User: This site poses a mixed chemical problem. Aromatic and aliphatic side chains sit beside arginines and a lysine, on loops whose exposed backbone also wants hydrogen-bond partners. A binder has to cover grease without stranding polar groups. The target is a DUF192 domain-containing protein from Desulfallaceae, and the binder is a 75-residue minibinder.
Target sequence: MLAGNLLLLNKSRDTVIGDRVLLAGTFAQRLRGLWGLDRDDFPAGSALVIAPCKQVHTWFMRFPIDVLFVDQDGLVLKVVPCLQPYRISPYLKRARMVIELPPGTIGETGTAENDVLNISDRR
Starting binder: QSQEEKFYKYLLSLLKELKKHFTNEKILKKLDWAEENIKSAKELKQFLIDFLESIEKSGYEIEDFGEVMDFIIFQ

Backbone model:
């Protein structure tokens, strides 16, 4: 999992969604997701990018999350605020990644469907 | 409850799909053992994560699962 150097931007709104961004790219990383974390381990500014991915679940989670479905061009296809533990998200065929955020991040940043996101490497 | 049973059955279906991508008998025996002996969703999920991490750490390449990969529900 690449960590620490990624920035998640909303280009449509000139906002920073996350500055502590993690990428889950391996099969094990994607299957684990945020499992085992407490709320304090995933503070404001955190983001987990799960790619490739078209659907997520929150089984065994200890806190709710905000969820973004994003296509290959960075377009937000769907927002799911405050997905509670022990739930399964919608399946979106067009999604190429799912981004998981602390609860309330969608509302705080104003992030919406059809916004265009960018994930940039800051070294 | 019935939601947990459905999730357990989903995890079993994922394990069965994984078995199709291995030919090594030692690996297949380990997956068969888990299928027969792990009865809780939580333990089965932990087993699958640990198994995949072990395979990835050993340098074994997990081949593309093709179209099935698009339907896997991650976390």
């Amino acid at each position: 999992m690449l960590a620490g150097n990624l920035l998640l931007l909303n280009k449509s709104r000139d906002t920073v969604i996350g500055d502590r961004v993690l990428l889950a790219g391996t099969f094990a990383q994607r299957l684990r997701g945020l499992w085992g974390l407490d709320r304090d381990d995933f503070p404001a500014g955190s983001a987990l990018v799960i790619a490739p991915c078209k659907q997520v679940h929150t089984w065994f989670m200890r806190f709710p999350i905000d969820v973004l479905f994003v296509d290959q061009d960075g377009l937000v296809l769907k927002v799911v605020p405050c997905l509670q533990p022990y739930r399964i998200s919608p399946y979106l065929k067009r999604a190429r990644m799912v981004i998981e955020l602390p609860p309330g991040t969608i509302g705080e940043t104003g992030t919406a469907e059809n916004d265009v996101l960018n994930i940039s490497d800051r070294r | 409850q019935s939601q947990e049973e459905k999730f357990y059955k989903y995890l079993l279906s994922l394990l069965k799909e994984l078995k199709k991508h291995f030919t090594n008998e030692k690996i297949l025996k380990k997956l068969d053992w888990a299928e027969e002996n792990i009865k809780s969703a939580k333990e089965l999920k932990q087993f699958l994560i640990d198994f995949l991490e072990s395979i990835e750490k050993s340098g074994y390449e997990i081949e593309d699962f093709g179209e099935v990969m698009d339907f896997i529900i991650f976390q």
How does the starting binder meet this surface?

Expert: Everything here, structures and binding outcomes alike, is computed from modeled complexes, not measured. In the model, binder helices 1 and 3 cover the target's F27, L31, W35, W59 and F60, while the C-terminal loop, residues 72 to 75, lies along target loops near R30 and H57. This binder is the first template.

User: The first candidate combines F7Y and L18T, both in helix 1, with F74V in the C-terminal loop. What is predicted?

Expert: This trio is expected to hurt badly. Binder F74 sits against the target's F27, R30, L31 and C53, and its backbone pairs with Q55 and H57; V74 keeps none of this. T18 loses L18's contact with F27, while Y7 keeps F7's neighbors, H57, W59 and F60, and adds an H-bond to H57. Lost hydrophobic contact is the likely reason, though the blame can't be divided among three mutations. The template stays.

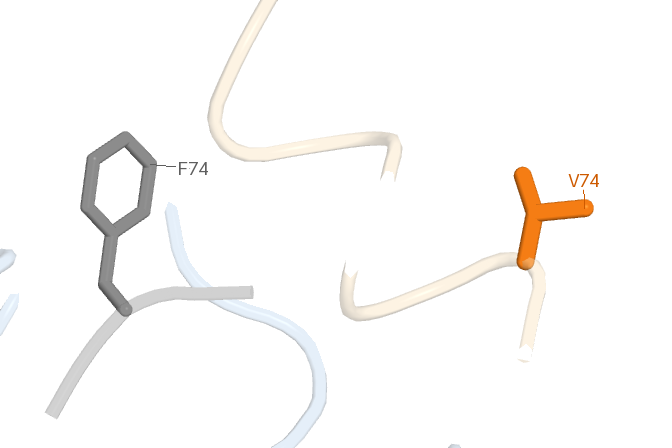
Close-up of F74V, with the old binder laid onto the new pose; the old side chain is gray, the new one orange and target residues blue, though none is close enough to be drawn here. Each close-up shows one of several predicted models, with close polar atoms joined by dashes; the text counts only contacts that most of the models share.

User: Next, L18F, L52A in helix 3, and F74E together?

Expert: Again, the candidate is expected to hurt a great deal. F18 and A52 still touch the target's F27, and A52 also keeps A28, but E74 loses every contact F74 had. A charged side chain probably replaces an aromatic one poorly here, although L52A may contribute too. The template is unchanged.

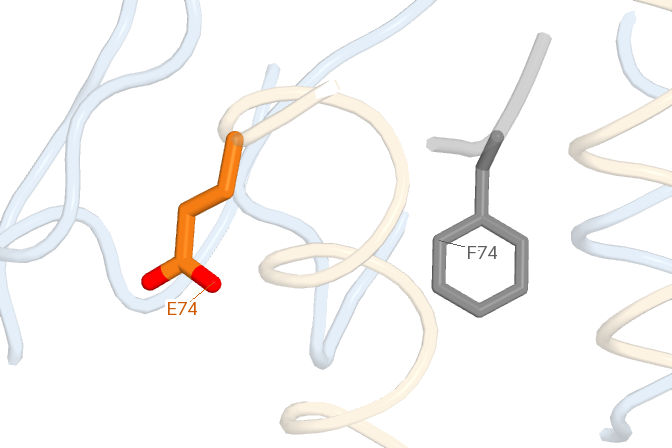
Close-up of F74E, with the old binder laid onto the new pose; no target residue is close enough to be drawn.

User: What about Q3E in helix 1, A41Y in helix 3 and Q75N at the C-terminus?

Expert: Together they are expected to help. E3 stays against the target's W59, as Q3 did. Y41 now covers W35 and F60, where A41 had only slight contact with F60. N75 keeps the backbone pairing with R30, and its side chain H-bonds to the backbone of L34 and H57 and to E100, in place of Q75's bond to the backbone of W59. Added aromatic surface and new polar partners may both matter, but the credit is shared. All three mutations enter the template.

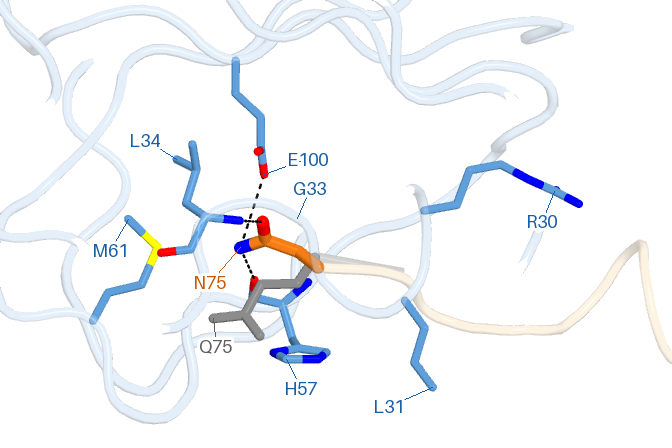
Close-up of Q75N, with target residues R30, L31, G33, L34, H57, M61 and E100.

User: On that template, how does F7Y fare with I49E and E56R, both in helix 3?

Expert: A large loss: the candidate is expected to hurt badly. The model settles on no trustworthy placement, so the new contacts can't be read. In the template, I49 lies against the target's L31, R32 and W35, while the E56 side chain H-bonds to T26 and to the backbone of F27 and A28. Putting a charge at the largely hydrophobic position 49 is one plausible problem, but nothing here isolates it. The template holds.

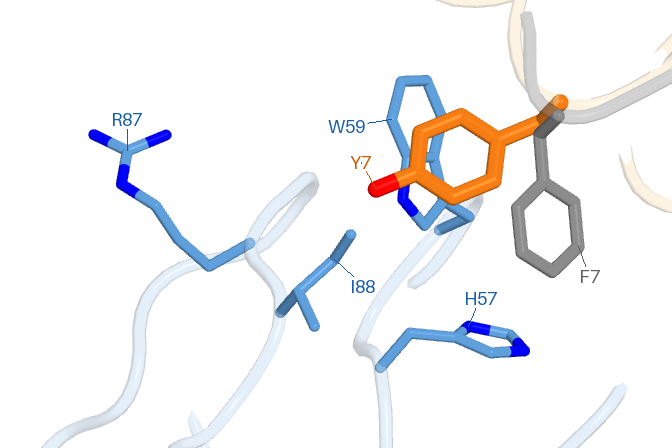
Close-up of F7Y, with the variant laid onto the earlier design's pose and target residues H57, W59, R87 and I88.

User: And F74L by itself?

Expert: On its own, F74L is expected to hurt. L74 has only faint contact with the target's R30, L31, G33 and H57. The backbone pairing with Q55 and H57 disappears, as does N75's with R30. Leucine probably offers too little surface in place of the aromatic ring. The template keeps F74.

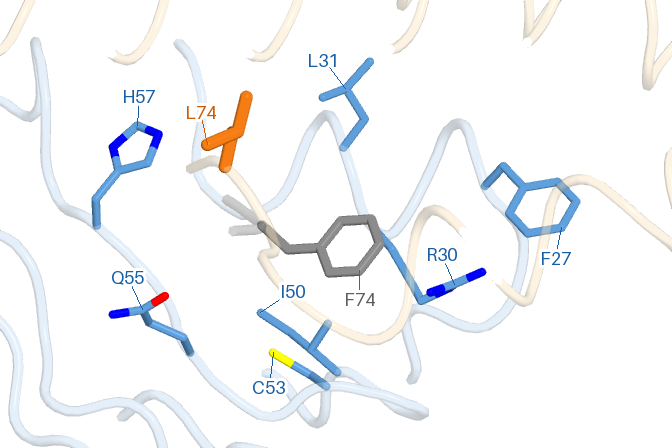
Close-up of F74L, with target residues F27, R30, L31, I50, C53, Q55 and H57.

User: Now F7A alone, which trims a ring in helix 1 down to a methyl group?

Expert: That mutation is expected to help. A7 still touches the target's W59 but gives up F7's contact with H57. Elsewhere, E3 reaches Y86, and N75 swaps V56 for H57. These shifts don't fully explain the gain; perhaps a smaller side chain lets its neighbors settle better. F7A joins Q3E, A41Y and Q75N in the template.

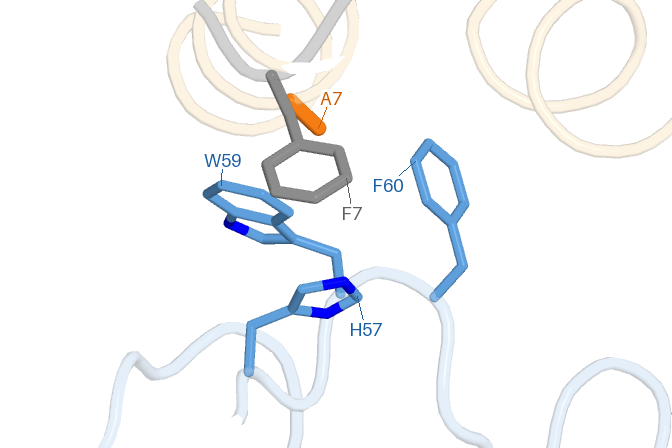
Close-up of F7A, with target residues H57, W59 and F60.

User: Next come Q46K and I49V in helix 3, plus F74L.

Expert: The set is expected to hurt badly. L74 keeps the backbone pairing with Q55 and H57 and still touches R30 and C53, but it loses the target's F27 and L31. V49 no longer reaches W35, and K46 drops Q46's slight contact there. Reduced hydrophobic cover fits the result, with no way to apportion it. The template remains.

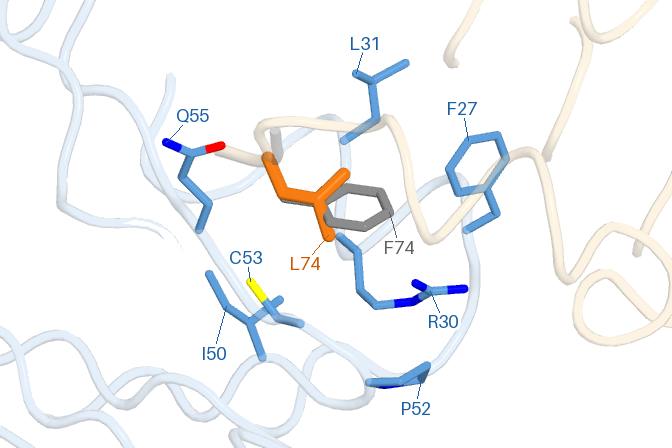
Close-up of F74L, made alongside Q46K and I49V, with target residues F27, R30, L31, I50, P52, C53 and Q55.

User: Suppose K42E, also in helix 3, replaces Q46K in that set, beside I49V and F74L?

Expert: Still expected to hurt, and by a wide margin. E42 rests on the target's W35 and F60 just as K42 does. V49 again loses W35, L74 again loses F27 and L31, and E53's salt bridge with R32 is gone. The shrinking hydrophobic contact is again the likelier cause. The template doesn't change.

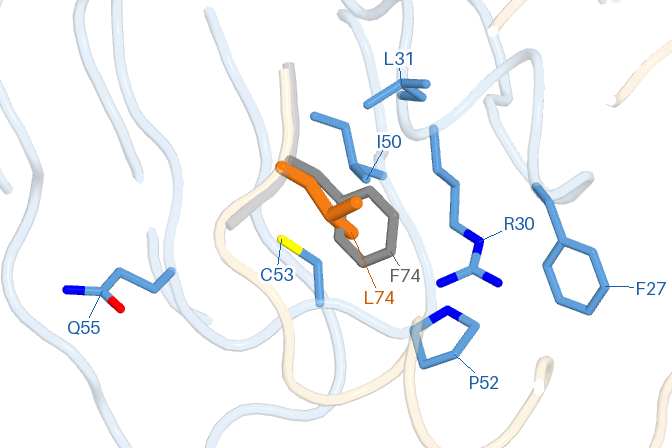
Close-up of F74L, made alongside K42E and I49V, with target residues F27, R30, L31, I50, P52, C53 and Q55.

User: K42E and F74L with G66K, in the loop before helix 4?

Expert: This candidate is expected to hurt, though less drastically. Neither G66 nor K66 holds a steady contact with the target. L74 misses F27 and L31 as before, Y41 loses W35 and W59, and E53 loses its salt bridge with R32. The smaller side chain at 74 is a reasonable suspect, not a proven one. The template stands.

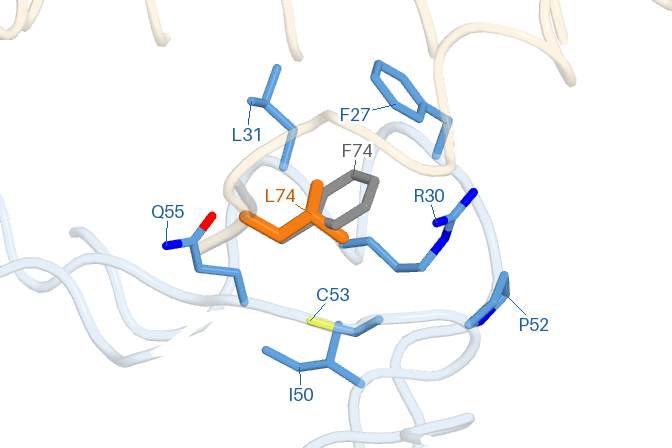
Close-up of F74L, made alongside K42E and G66K, with target residues F27, R30, L31, I50, P52, C53 and Q55.

User: What does K42E do alone?

Expert: It is expected neither to help nor to hurt. E42 keeps K42's contacts with the target's W35 and F60. Q46 gains W35, while Y41 loses it and E53 loses the salt bridge with R32; these changes may roughly cancel. With no gain, the template keeps K42.

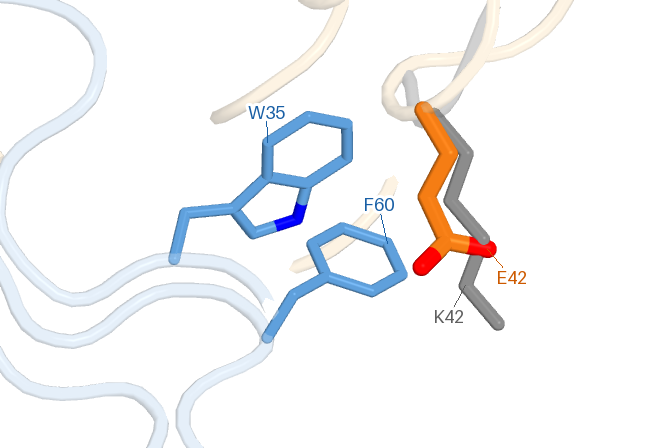
Close-up of K42E, with target residues W35 and F60.

User: F74L alone was tried before F7A was in place. What about F74L alone on the current template?

Expert: Here it is expected to hurt badly, a larger loss than before. L74 touches the target's R30 and C53 and keeps the backbone pairing with H57, but loses F27, L31 and the pairing with Q55. I72 also leaves F27, and N75 loses its backbone pairing with R30. The aromatic ring's larger surface again seems to matter. F74 stays in the template.

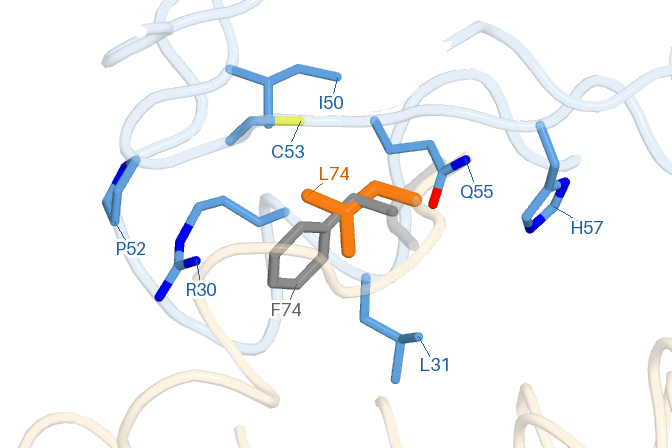
Close-up of F74L on the template carrying F7A, with target residues R30, L31, I50, P52, C53, Q55 and H57.

User: And K20E, in helix 1?

Expert: No real change is expected. Neither K20 nor E20 has a steady contact with the target, which probably explains why reversing the charge matters so little. The template keeps K20.

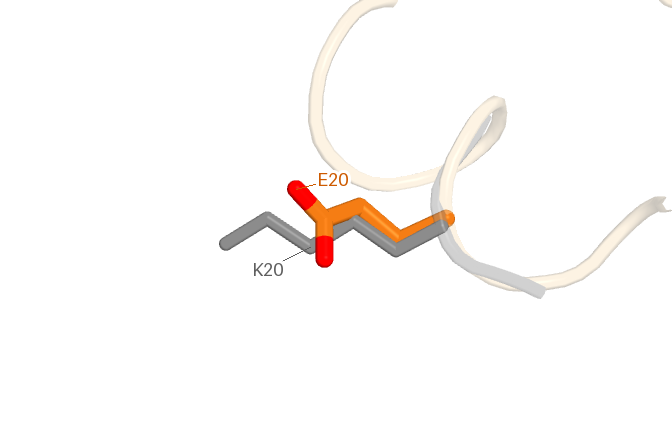
Close-up of K20E; no target residue is close enough to be drawn.

User: K42E, Q46K and F74L in one candidate?

Expert: The prediction is a large loss, so this combination is expected to hurt. K46 does rest on the target's W35, and L74 touches R30, I50 and C53. But L74 lacks F27, L31 and the backbone pairing with Q55, while E3 loses Y86, Y41 loses W35 and D70 loses K54. Missing aromatic surface at 74 likely contributes, as it does when F74L stands alone. The template is kept.

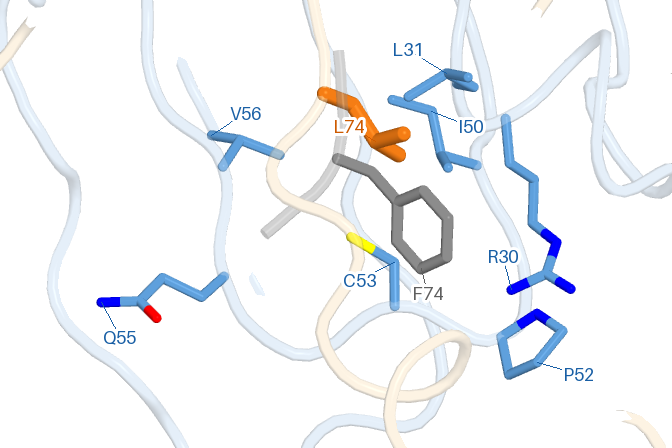
Close-up of F74L, made alongside K42E and Q46K, with target residues R30, L31, I50, P52, C53, Q55 and V56.

User: Three helix 1 mutations next: E3D, Y10R and L14I.

Expert: They are expected to hurt badly as a group. D3 loses E3's H-bond to the target's W59 and its contact with Y86. R10 trades Y10's contact with W59 for a faint one with I88, whereas I14 does touch F27. Aspartate's shorter side chain may not reach, but the three effects can't be separated. The template remains.

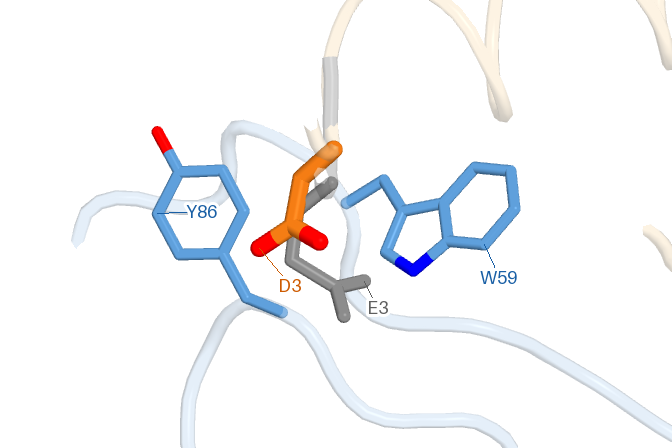
Close-up of E3D, with target residues W59 and Y86.

User: K42E with K45R in helix 3 and F65R in the loop before helix 4?

Expert: Badly, again, is how this one is expected to hurt. R45 keeps W35 and the side-chain H-bond to the backbone of L31, and adds one to the backbone of R32. R65, however, loses F65's contact with the target's F27. Swapping an aromatic ring for a charge is the likelier fault, since K42E alone is neutral, but K45R isn't tested separately. The template holds.

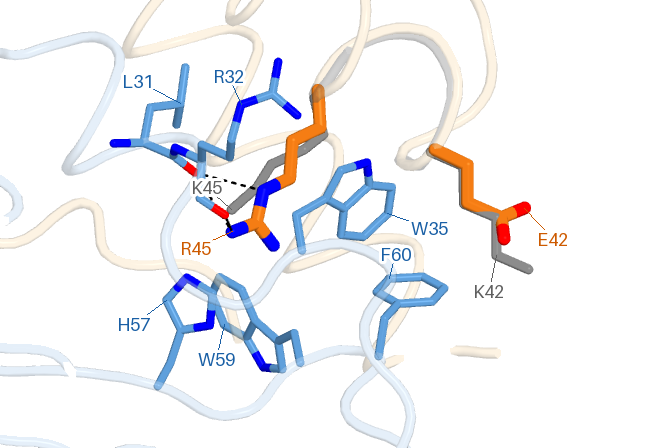
Close-up of K45R and K42E, with target residues L31, R32, W35, H57, W59 and F60.

User: Y10N, with larger rings at I49F and L52F?

Expert: Much is lost here too: the candidate is expected to hurt strongly. F52 keeps the target's F27 and A28 and adds L31, but F49 gives up L31 and W35 for A28, keeping R32. N10 loses Y10's contact with W59, and A7 loses W59 as well. Phenylalanine may simply be too bulky at 49, though the mutations can't be untangled. The template is unchanged.

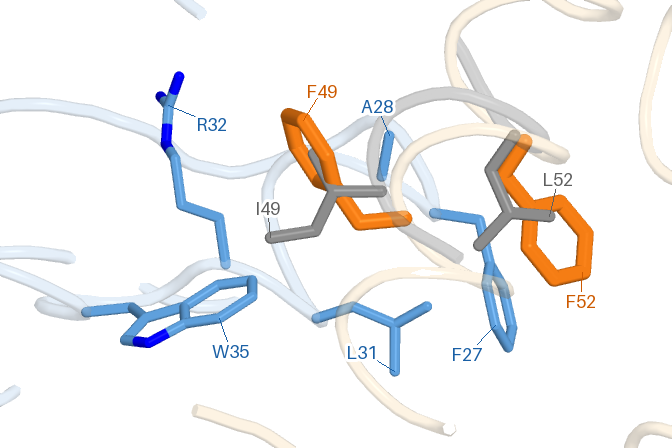
Close-up of I49F and L52F, with target residues F27, A28, L31, R32 and W35.

User: Last, L52R and E53D in helix 3, with F71L in helix 4?

Expert: A heavy loss is predicted, so these are expected to hurt. No reliable placement emerges, and the new contacts stay unknown. In the template, L52 covers the target's F27 and A28, E53 touches A28 and forms a salt bridge with R32, and F71 meets Y91. A positive charge at 52, close to R32, may be unfavorable, but the loss can't be assigned.

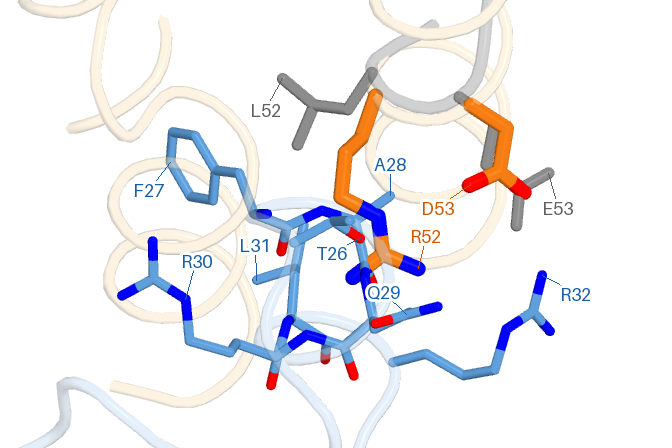
Close-up of L52R and E53D, with the variant laid onto the earlier design's pose and target residues T26, F27, A28, Q29, R30, L31 and R32.

User: Which design comes out best?

Expert: The template with Q3E, F7A, A41Y and Q75N, predicted to be far better than the starting binder.
Final binder: QSEEEKAYKYLLSLLKELKKHFTNEKILKKLDWAEENIKSYKELKQFLIDFLESIEKSGYEIEDFGEVMDFIIFN

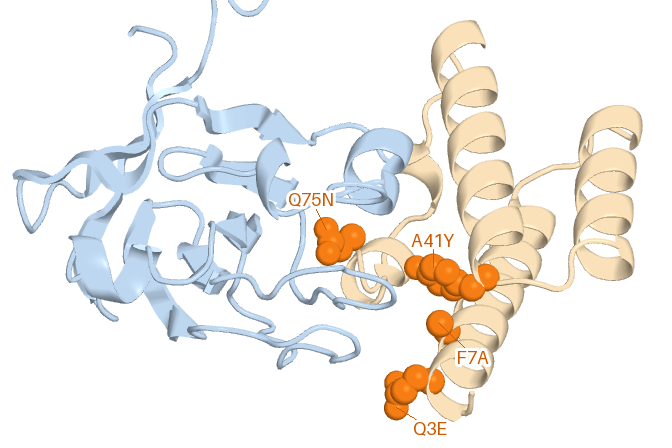
The whole final complex, with the target pale blue, the binder pale orange and the side chains that differ from the start as orange spheres.

User: So what does this target want from a binder?

Expert: The predictions favor an aromatic ring at binder 74, against the target's F27, R30, L31 and C53. F74L is expected to hurt even alone; valine and glutamate also fare badly there, but only in company. Position 7 favors small alanine, and tyrosine appears only in losing combinations. Y41 over W35 and F60, N75 among backbone partners and E3 near W59 look useful, though they arrive together.

Hydrophobic side chains at 18, 49, 52 and 65 cover F27, L31 and W35, and Y10 covers W59. Keeping them is the cautious choice, because every candidate that alters them is expected to hurt, always alongside other mutations. The same caution applies to acidic E53 and E56, which meet R32 and the backbone of F27 and A28. Positions 20 and 42 tolerate either charge. Above all, avoid shrinking the ring at 74, and be wary of placing charges where the binder covers F27 and L31.